Mutations in a minibinder against a gammaproteobacterial methyltransferase domain-containing protein

Target sequence: MIRALSMHLLDRLTIRLFHDERQKQFSGDHARSLGWSSTESQFLRFKTMTQAINFEQKTVLDLGCGYGDFKTFLDMSCCIKSYTGVDQQSSFIKQAKSLFKHHTNCEFIKADFSATTLPKADIVVASGSLNYRARNKTYHAKVIKEMYERAEEAVIFNLLNSEHFTSSSLLEAHDPQQVLKYCLSFCPDSELITDYANEDFTIVMRHSNSSK

Starting binder, 93 residues: FRFSERLLRRFARSFFGNITPRRRRQLVRFLRRLARENRRRDPILAALASALADRLEAGDIRGARDFLIATVEVPEYGSSAPALVYYVRLFAQ

This is the structural model for those sequences.
């Protein structure tokens, strides 16, 4: 029991931080007040995404879905065709399935989205789920490219902005212009969005809508 | 960004219409914390959260529901009103 937990320390820290943050937000524990700043960032990210992409009647694949909070946000403004949330944490997926049990257009999949063949969707999103430091230097490039190949219309994702966020042992920031340049190398319709939150930037990649 | 007024009304009627006394107290604590954390960076959000909490503490559940619905109709509140609605929806889950 304890020895297995030590083998998965990074995964345990990710789960614990996420759970502690949600519990602190609702329990009033002041030692973990970082949850309010994190929740504000989540709102601004989601708002930015829905201002940039029209989700009405689209199929949506959400990589790193957590509890399905983006679906909750979308329900405020539009009717999507279907939502598929993917997360590596079984506790998040179990909770999301419970929260959305009466929704007929939602599916939640426990998987490491960087190591699994992803289903296709009209729009692929990743919000707050690409910020963890990766030992493999090609990790982010590969995930971004895979998102693009699984999306039929568009990809939208955010990262921490290295001009305003100092990387840590857990979280990694990126240069927005370097990420945009990478995306432009295979998607000419790539757009960088800034200034909606101090520490964040968003990339939109839109497939060509040319008829064949 | 544009709220669906119909979706907001449906949510607010269901959530406030079924809220228990314990959930109401938890929501008040949540709203008070939200107001404190945003007093400087989003004072409109802080004021709206406090106003919602005040109605709930007074036992005015219908007034709280109607207040939340009405906030999105006030242009001067900008993004603070939809932010409050989102945070209440997160709490409700």
């Amino acid at each position: 029991m304890i020895r297995a937990l030590s083998m998965h320390l990074l995964d345990r820290l990710t789960i614990r931080l996420f759970h502690d943050e949600r519990q602190k937000q609702f329990s009033g524990d002041h030692a973990r007040s970082l949850g309010w700043s994190s929740t504000e960032s989540q709102f601004l990210r989601f708002k930015t995404m829905t201002q940039a992409i029209n989700f009405e009647q689209k199929t949506v694949l959400d990589l790193g879905c957590g509890y399905g909070d983006f679906k909750t946000f979308l329900d405020m403004s539009c009717c999507i065709k279907s939502y598929t949330g993917v997360d590596q944490q079984s506790s998040f997926i179990k909770q999301a399935k419970s929260l959305f049990k009466h929704h007929t257009n939602c599916e939640f999949i426990k998987a490491d989205f960087s190591a699994t063949t992803l289903p296709k969707a009209d729009i692929v999103v990743a919000s707050g789920s690409l910020n963890y430091r990766a030992r493999n230097k090609t990790y982010h490039a590969k995930v971004i490219k895979e998102m693009y190949e699984r999306a039929e219309e568009a990809v939208i994702f955010n990262l921490l902005n290295s001009e305003h966020f100092t990387s840590s042992s857990l979280l990694e920031a990126h240069d927005p212009q370097q990420v945009l340049k990478y995306c432009l190398s295979f998607c000419p319709d790539s757009e960088l969005i800034t200034d909606y939150a101090n520490e964040d930037f968003t990339i939109v990649m839109r497939h060509s809508n040319s008829s064949k | 960004f544009r709220f669906s007024e119909r979706l907001l009304r449906r949510f607010a009627r269901s959530f406030f219409g079924n809220i228990t006394p314990r959930r109401r107290r938890q929501l008040v604590r949540f709203l008070r914390r939200l107001a404190r954390e945003n007093r400087r960076r989003d004072p409109i959000l802080a004021a709206l959260a406090s106003a919602l909490a005040d109605r709930l503490e007074a036992g005015d559940i219908r007034g709280a529901r109607d207040f939340l619905i009405a906030t999105v109709e006030v242009p001067e509140y900008g993004s603070s009103a939809p932010a409050l609605v989102y945070y209440v929806r997160l709490f409700a889950q």

The site on this methyltransferase domain-containing protein is mostly helical. It offers the hydrophobic side chains of F43, F46, F73 and M76, the charges of E40, K47 and D69, a loop bearing W36, and several leucines near the N-terminus. The binder meets it mainly with its N-terminal loop and helices 2 and 5. The structures and binding effects here, however plausible, are computed rather than measured. Each design is made from, and compared with, the best one so far, called the template.

Introducing F30I/Y86L is predicted to lower binding sharply. In the template, binder F30 rests on target W36, while binder Y86 hydrogen-bonds to target Q42 and lies against F43, F46, F73 and M76. The mutant cannot be placed reliably on the target. Losing the tyrosine's contacts is a likely cause, but the two mutations are not separated.

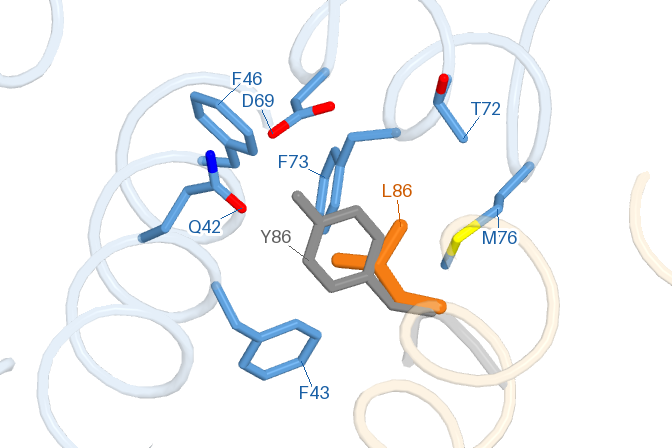
Y86L laid onto the template's pose, with the old side chain gray, the new one orange, and target residues including Q42, F43, F46 and F73 blue. Dashes in these pictures mark polar contacts in a single prediction; the description keeps to bonds found in a majority of the models.

E37Q on the binder leaves predicted binding about level with the template. Both glutamate and glutamine lean on target W36 from helix 2, which suggests that this contact does not need the charge. The starting binder remains the template.

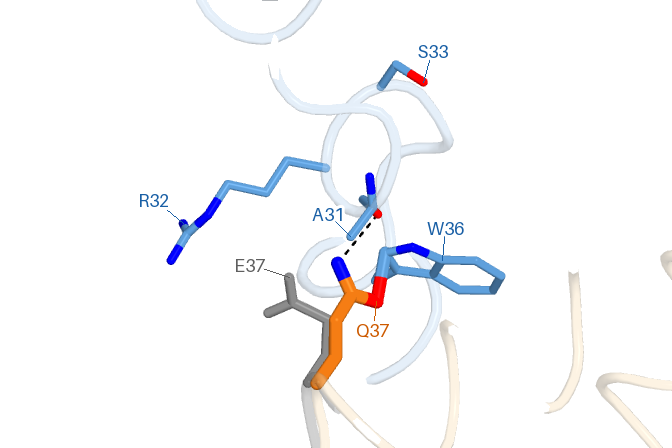
E37Q with target A31, R32, S33 and W36.

If S79D is applied, binding is expected to rise substantially. The serine in helix 5 hydrogen-bonds to target K47; aspartate makes a salt bridge there and also sits against target F43. Pairing the lysine with a full negative charge probably explains the gain, though the binder's F1 and F3 also adjust their contacts. S79D is carried forward.

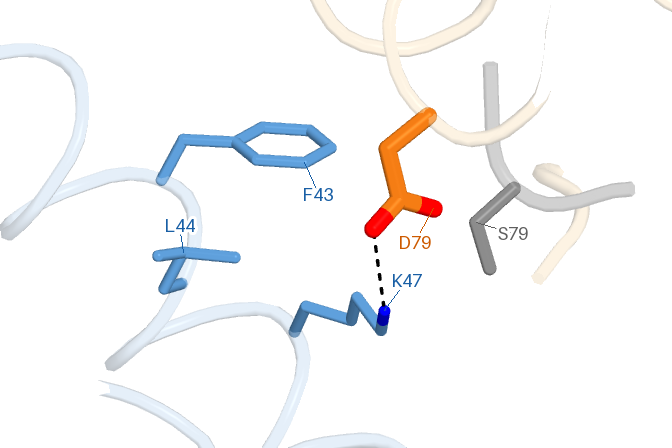
S79D with target F43, L44 and K47.

Introducing F30L/L34V weakens predicted binding greatly. Both helix 2 residues leave target W36 as the binder shifts: its L30 moves to target L13 and L17, and its V34 only grazes target F18. In this background, the smaller side chains apparently fail to make up for the lost tryptophan packing.

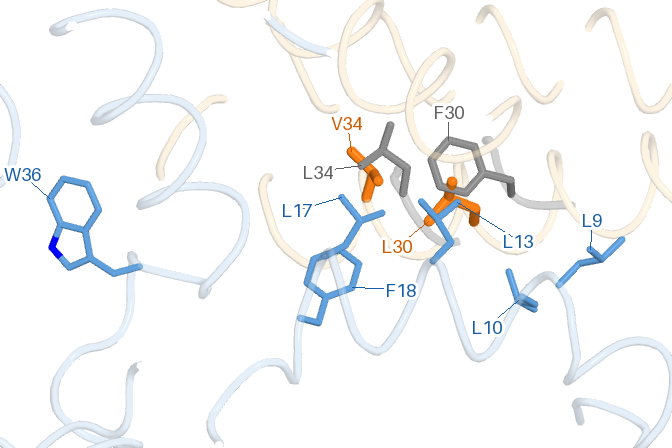
F30L/L34V with target L13, L17, F18 and W36.

F1Y on the binder puts computed binding far below the template's. The N-terminal phenylalanine touches target F43, K47, Q51 and F73; tyrosine loses F43 and picks up T50 and S77. Binder L8 and F11 also come off target M76. The added hydroxyl may force the ring into a less favorable position.

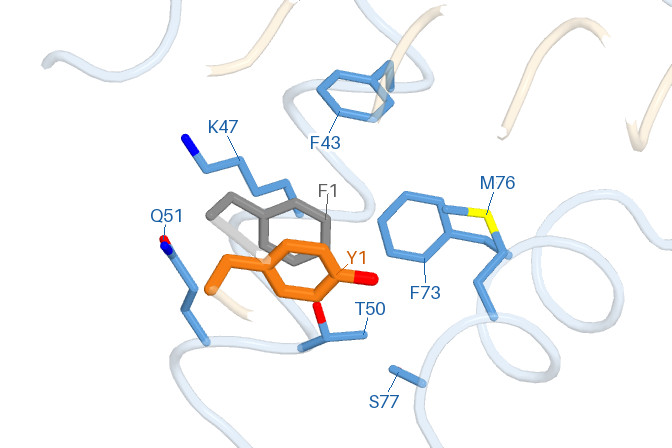
F1Y with target F43, K47, T50, Q51, F73 and S77.

If F1S/R6I/Y86R is applied, predicted binding falls steeply, and no dependable binding mode emerges. Binder R6 only brushes target C79, but binder F1 and Y86 both cover target F43 and F73. A small polar residue and a charged one seem poor partners for those rings, though no single mutation can be blamed.

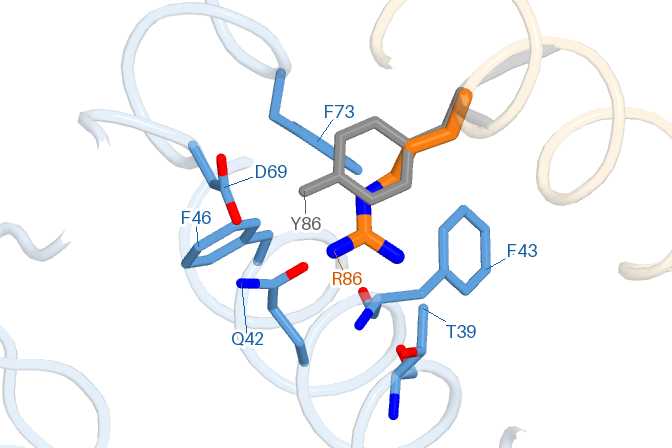
Y86R laid onto the template's pose, with target Q42, F43, F46 and F73.

Introducing F30Y/R33Q/F91Y is expected to reduce binding markedly. The binder repositions, losing both F30's packing against target W36 and R33's glancing contact with it. Binder position 91 has no consistent partner before or after. Helix 2 letting go is a plausible explanation, with each mutation's share unknown.

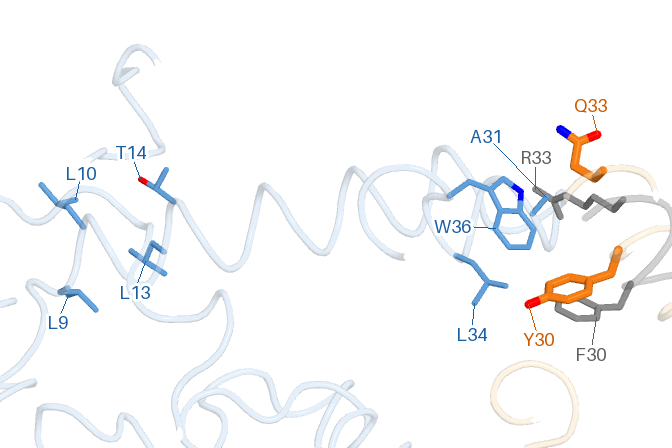
F30Y and R33Q with target L10, L13 and W36.

R6V/R22G on the binder takes modelled binding far below the template's. Neither arginine does much at the interface, beyond R6's marginal approach to target C79, and neither replacement engages the target. The direct contacts do not explain this result, although glycine could destabilize helix 2.

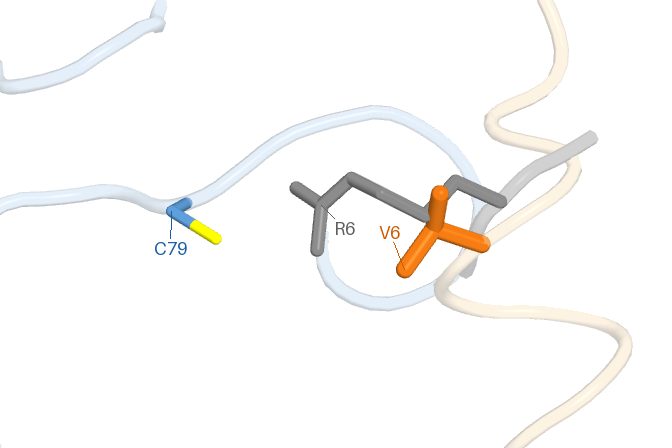
R6V with target C79.

If L90D is applied, binding is predicted to drop heavily. The leucine in helix 5 lies against target D69 and T72. Aspartate finds a hydrogen bond to target H30 but brings its negative charge close to D69. Repulsion and lost packing probably outweigh the new bond.

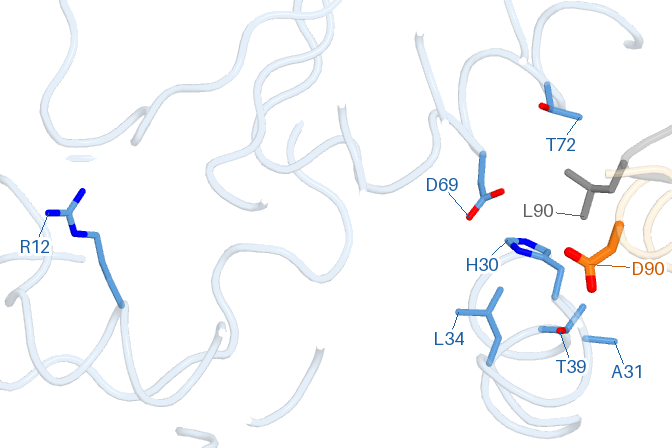
L90D with target H30, D69 and T72.

Introducing S4D/P82A causes a large loss of predicted binding. Binder position 4 keeps its backbone hydrogen bond with target M76 and adds contact with S77, while the alanine, like the proline, touches target F43. These contacts give no clear reason for the loss, though binder F1 does leave target F43 and Q51. The template still carries only S79D.

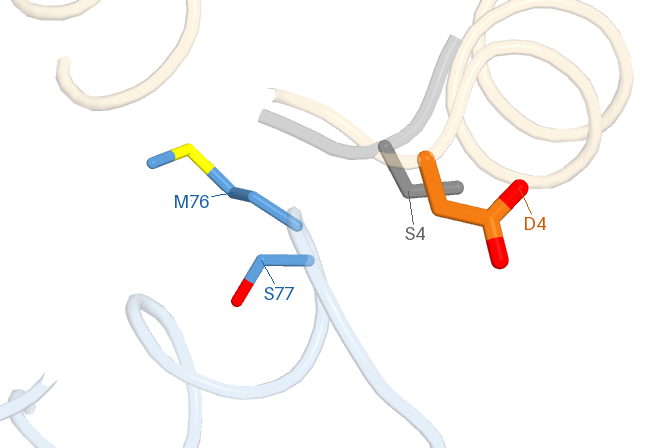
S4D with target M76 and S77.

Y86I on the binder leaves computed binding much weaker than the template's, with no trustworthy placement on the target. Isoleucine can supply neither tyrosine's hydrogen bond to target Q42 nor its ring against F43, F46 and F73. This single mutation suggests that hydrophobicity alone is insufficient here, consistent with the earlier designs containing leucine or arginine.

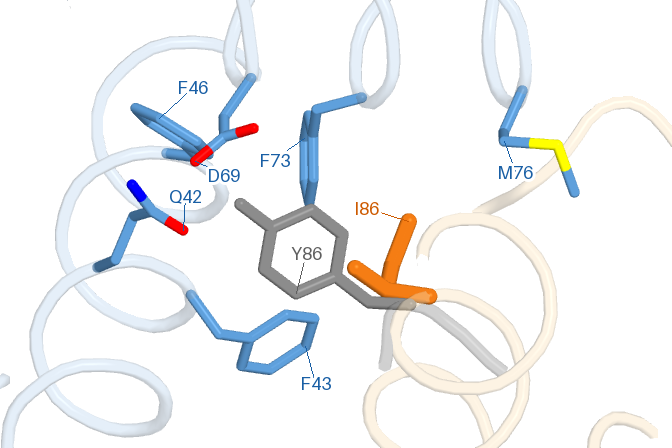
Y86I laid onto the template's pose, with target Q42, F43, F46 and F73.

If F3V/F30L/L34V is applied, predicted binding goes up. Binder F3 contacts target F73, M76 and S77, whereas valine scarcely reaches M76. The binder shifts, with positions 30 and 34 trading target W36 for L17 and F18, respectively. F30L/L34V alone fares much worse on the same template, so F3V makes the difference in this combination. Perhaps a smaller residue in the loop lets helix 2 settle into its new position. All three mutations enter the template.

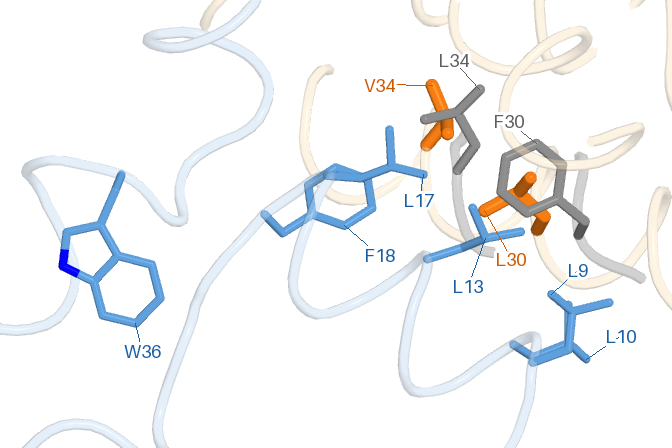
F30L and L34V with target L13, L17, F18 and W36.

Introducing Q26L/A83L is predicted to raise binding. Binder position 26 gives up target L10 for a faint contact with H8, while binder position 83 stays on target F43 with a larger side chain. Helix 2 also loses contacts with target F18. Leucine may cover F43 better than alanine does, but neither mutation is tested alone. Both are carried forward.

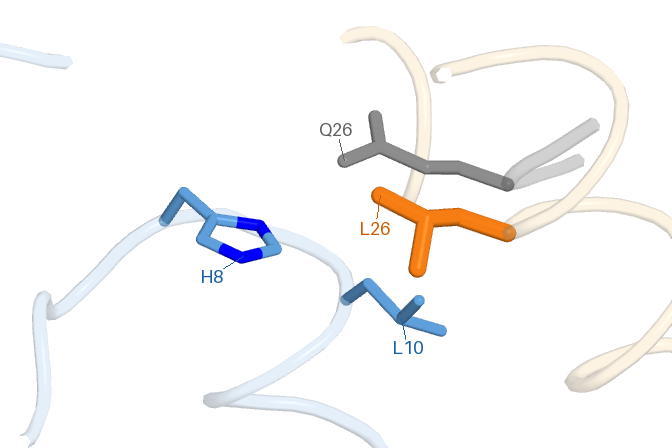
Q26L with target H8 and L10.

S4N on the binder keeps expected binding roughly where it is. Asparagine, like serine, touches target S77 and hydrogen-bonds to target M76. That bond joins the two backbones, which may be why the swap is tolerated, although the design containing S4D cautions against assuming that any side chain will do. The template keeps serine.

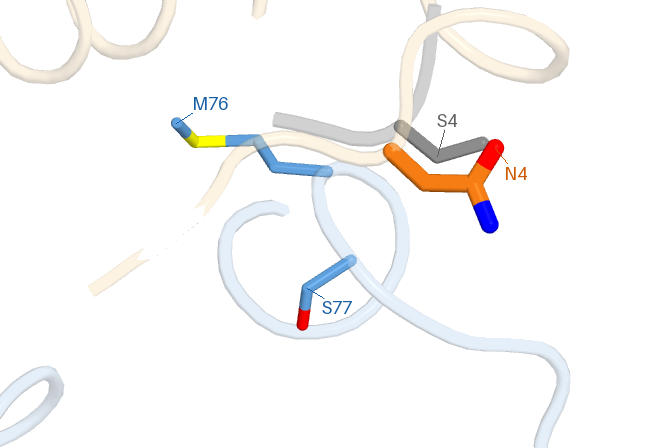
S4N with target M76 and S77.

If V85M/F91A/Q93T is applied, modelled binding goes down. Binder positions 85 and 91 still meet target M76 and L9, respectively. Binder Q93 hydrogen-bonds to target T72 and the L99 backbone and rests on F100, whereas the shorter threonine merely touches L99. Those lost bonds may contribute, as may the other two mutations. The template is unchanged.

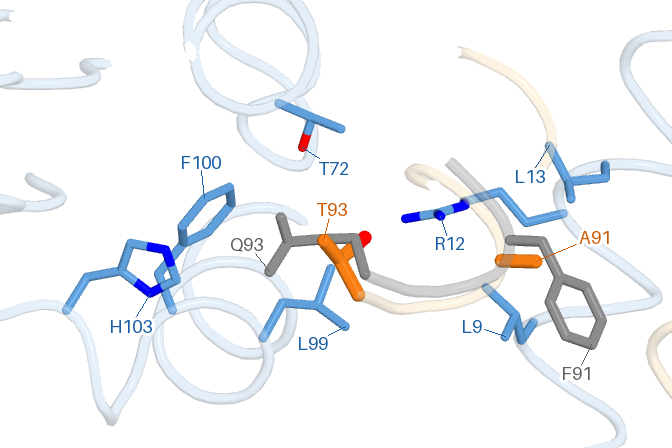
Q93T and F91A with target L9, T72, L99 and F100.

The best design overall carries F3V/Q26L/F30L/L34V/S79D/A83L and is predicted to bind far better than the start, with a confidently modelled interface.

Its sequence: FRVSERLLRRFARSFFGNITPRRRRLLVRLLRRVARENRRRDPILAALASALADRLEAGDIRGARDFLIATVEVPEYGDSAPLLVYYVRLFAQ

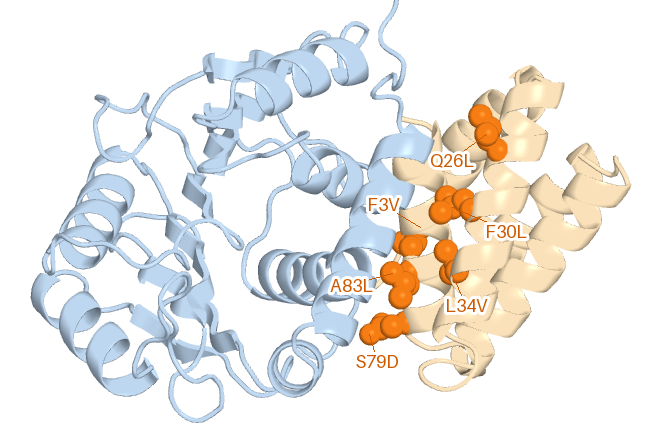
The final complex, with the target pale blue, the binder pale orange, and side chains that differ from the start as orange spheres.

The predictions favor an interface built around binder helix 5. It should offer tyrosine at 86 for target Q42 and the neighboring phenylalanines, aspartate at 79 for target K47, and leucine at 90 against target D69 and T72. Leucine at binder position 83 and a hydrogen-bonding glutamine at 93 also look useful, on the weaker evidence of combined mutations.

Elsewhere on the binder, the predictions favor phenylalanine over tyrosine at position 1, and smaller aliphatic residues at 30 and 34 only when accompanied by valine at 3. They argue against removing the ring at 86, placing an acid beside target D69, or assuming that residues with little target contact are free to change.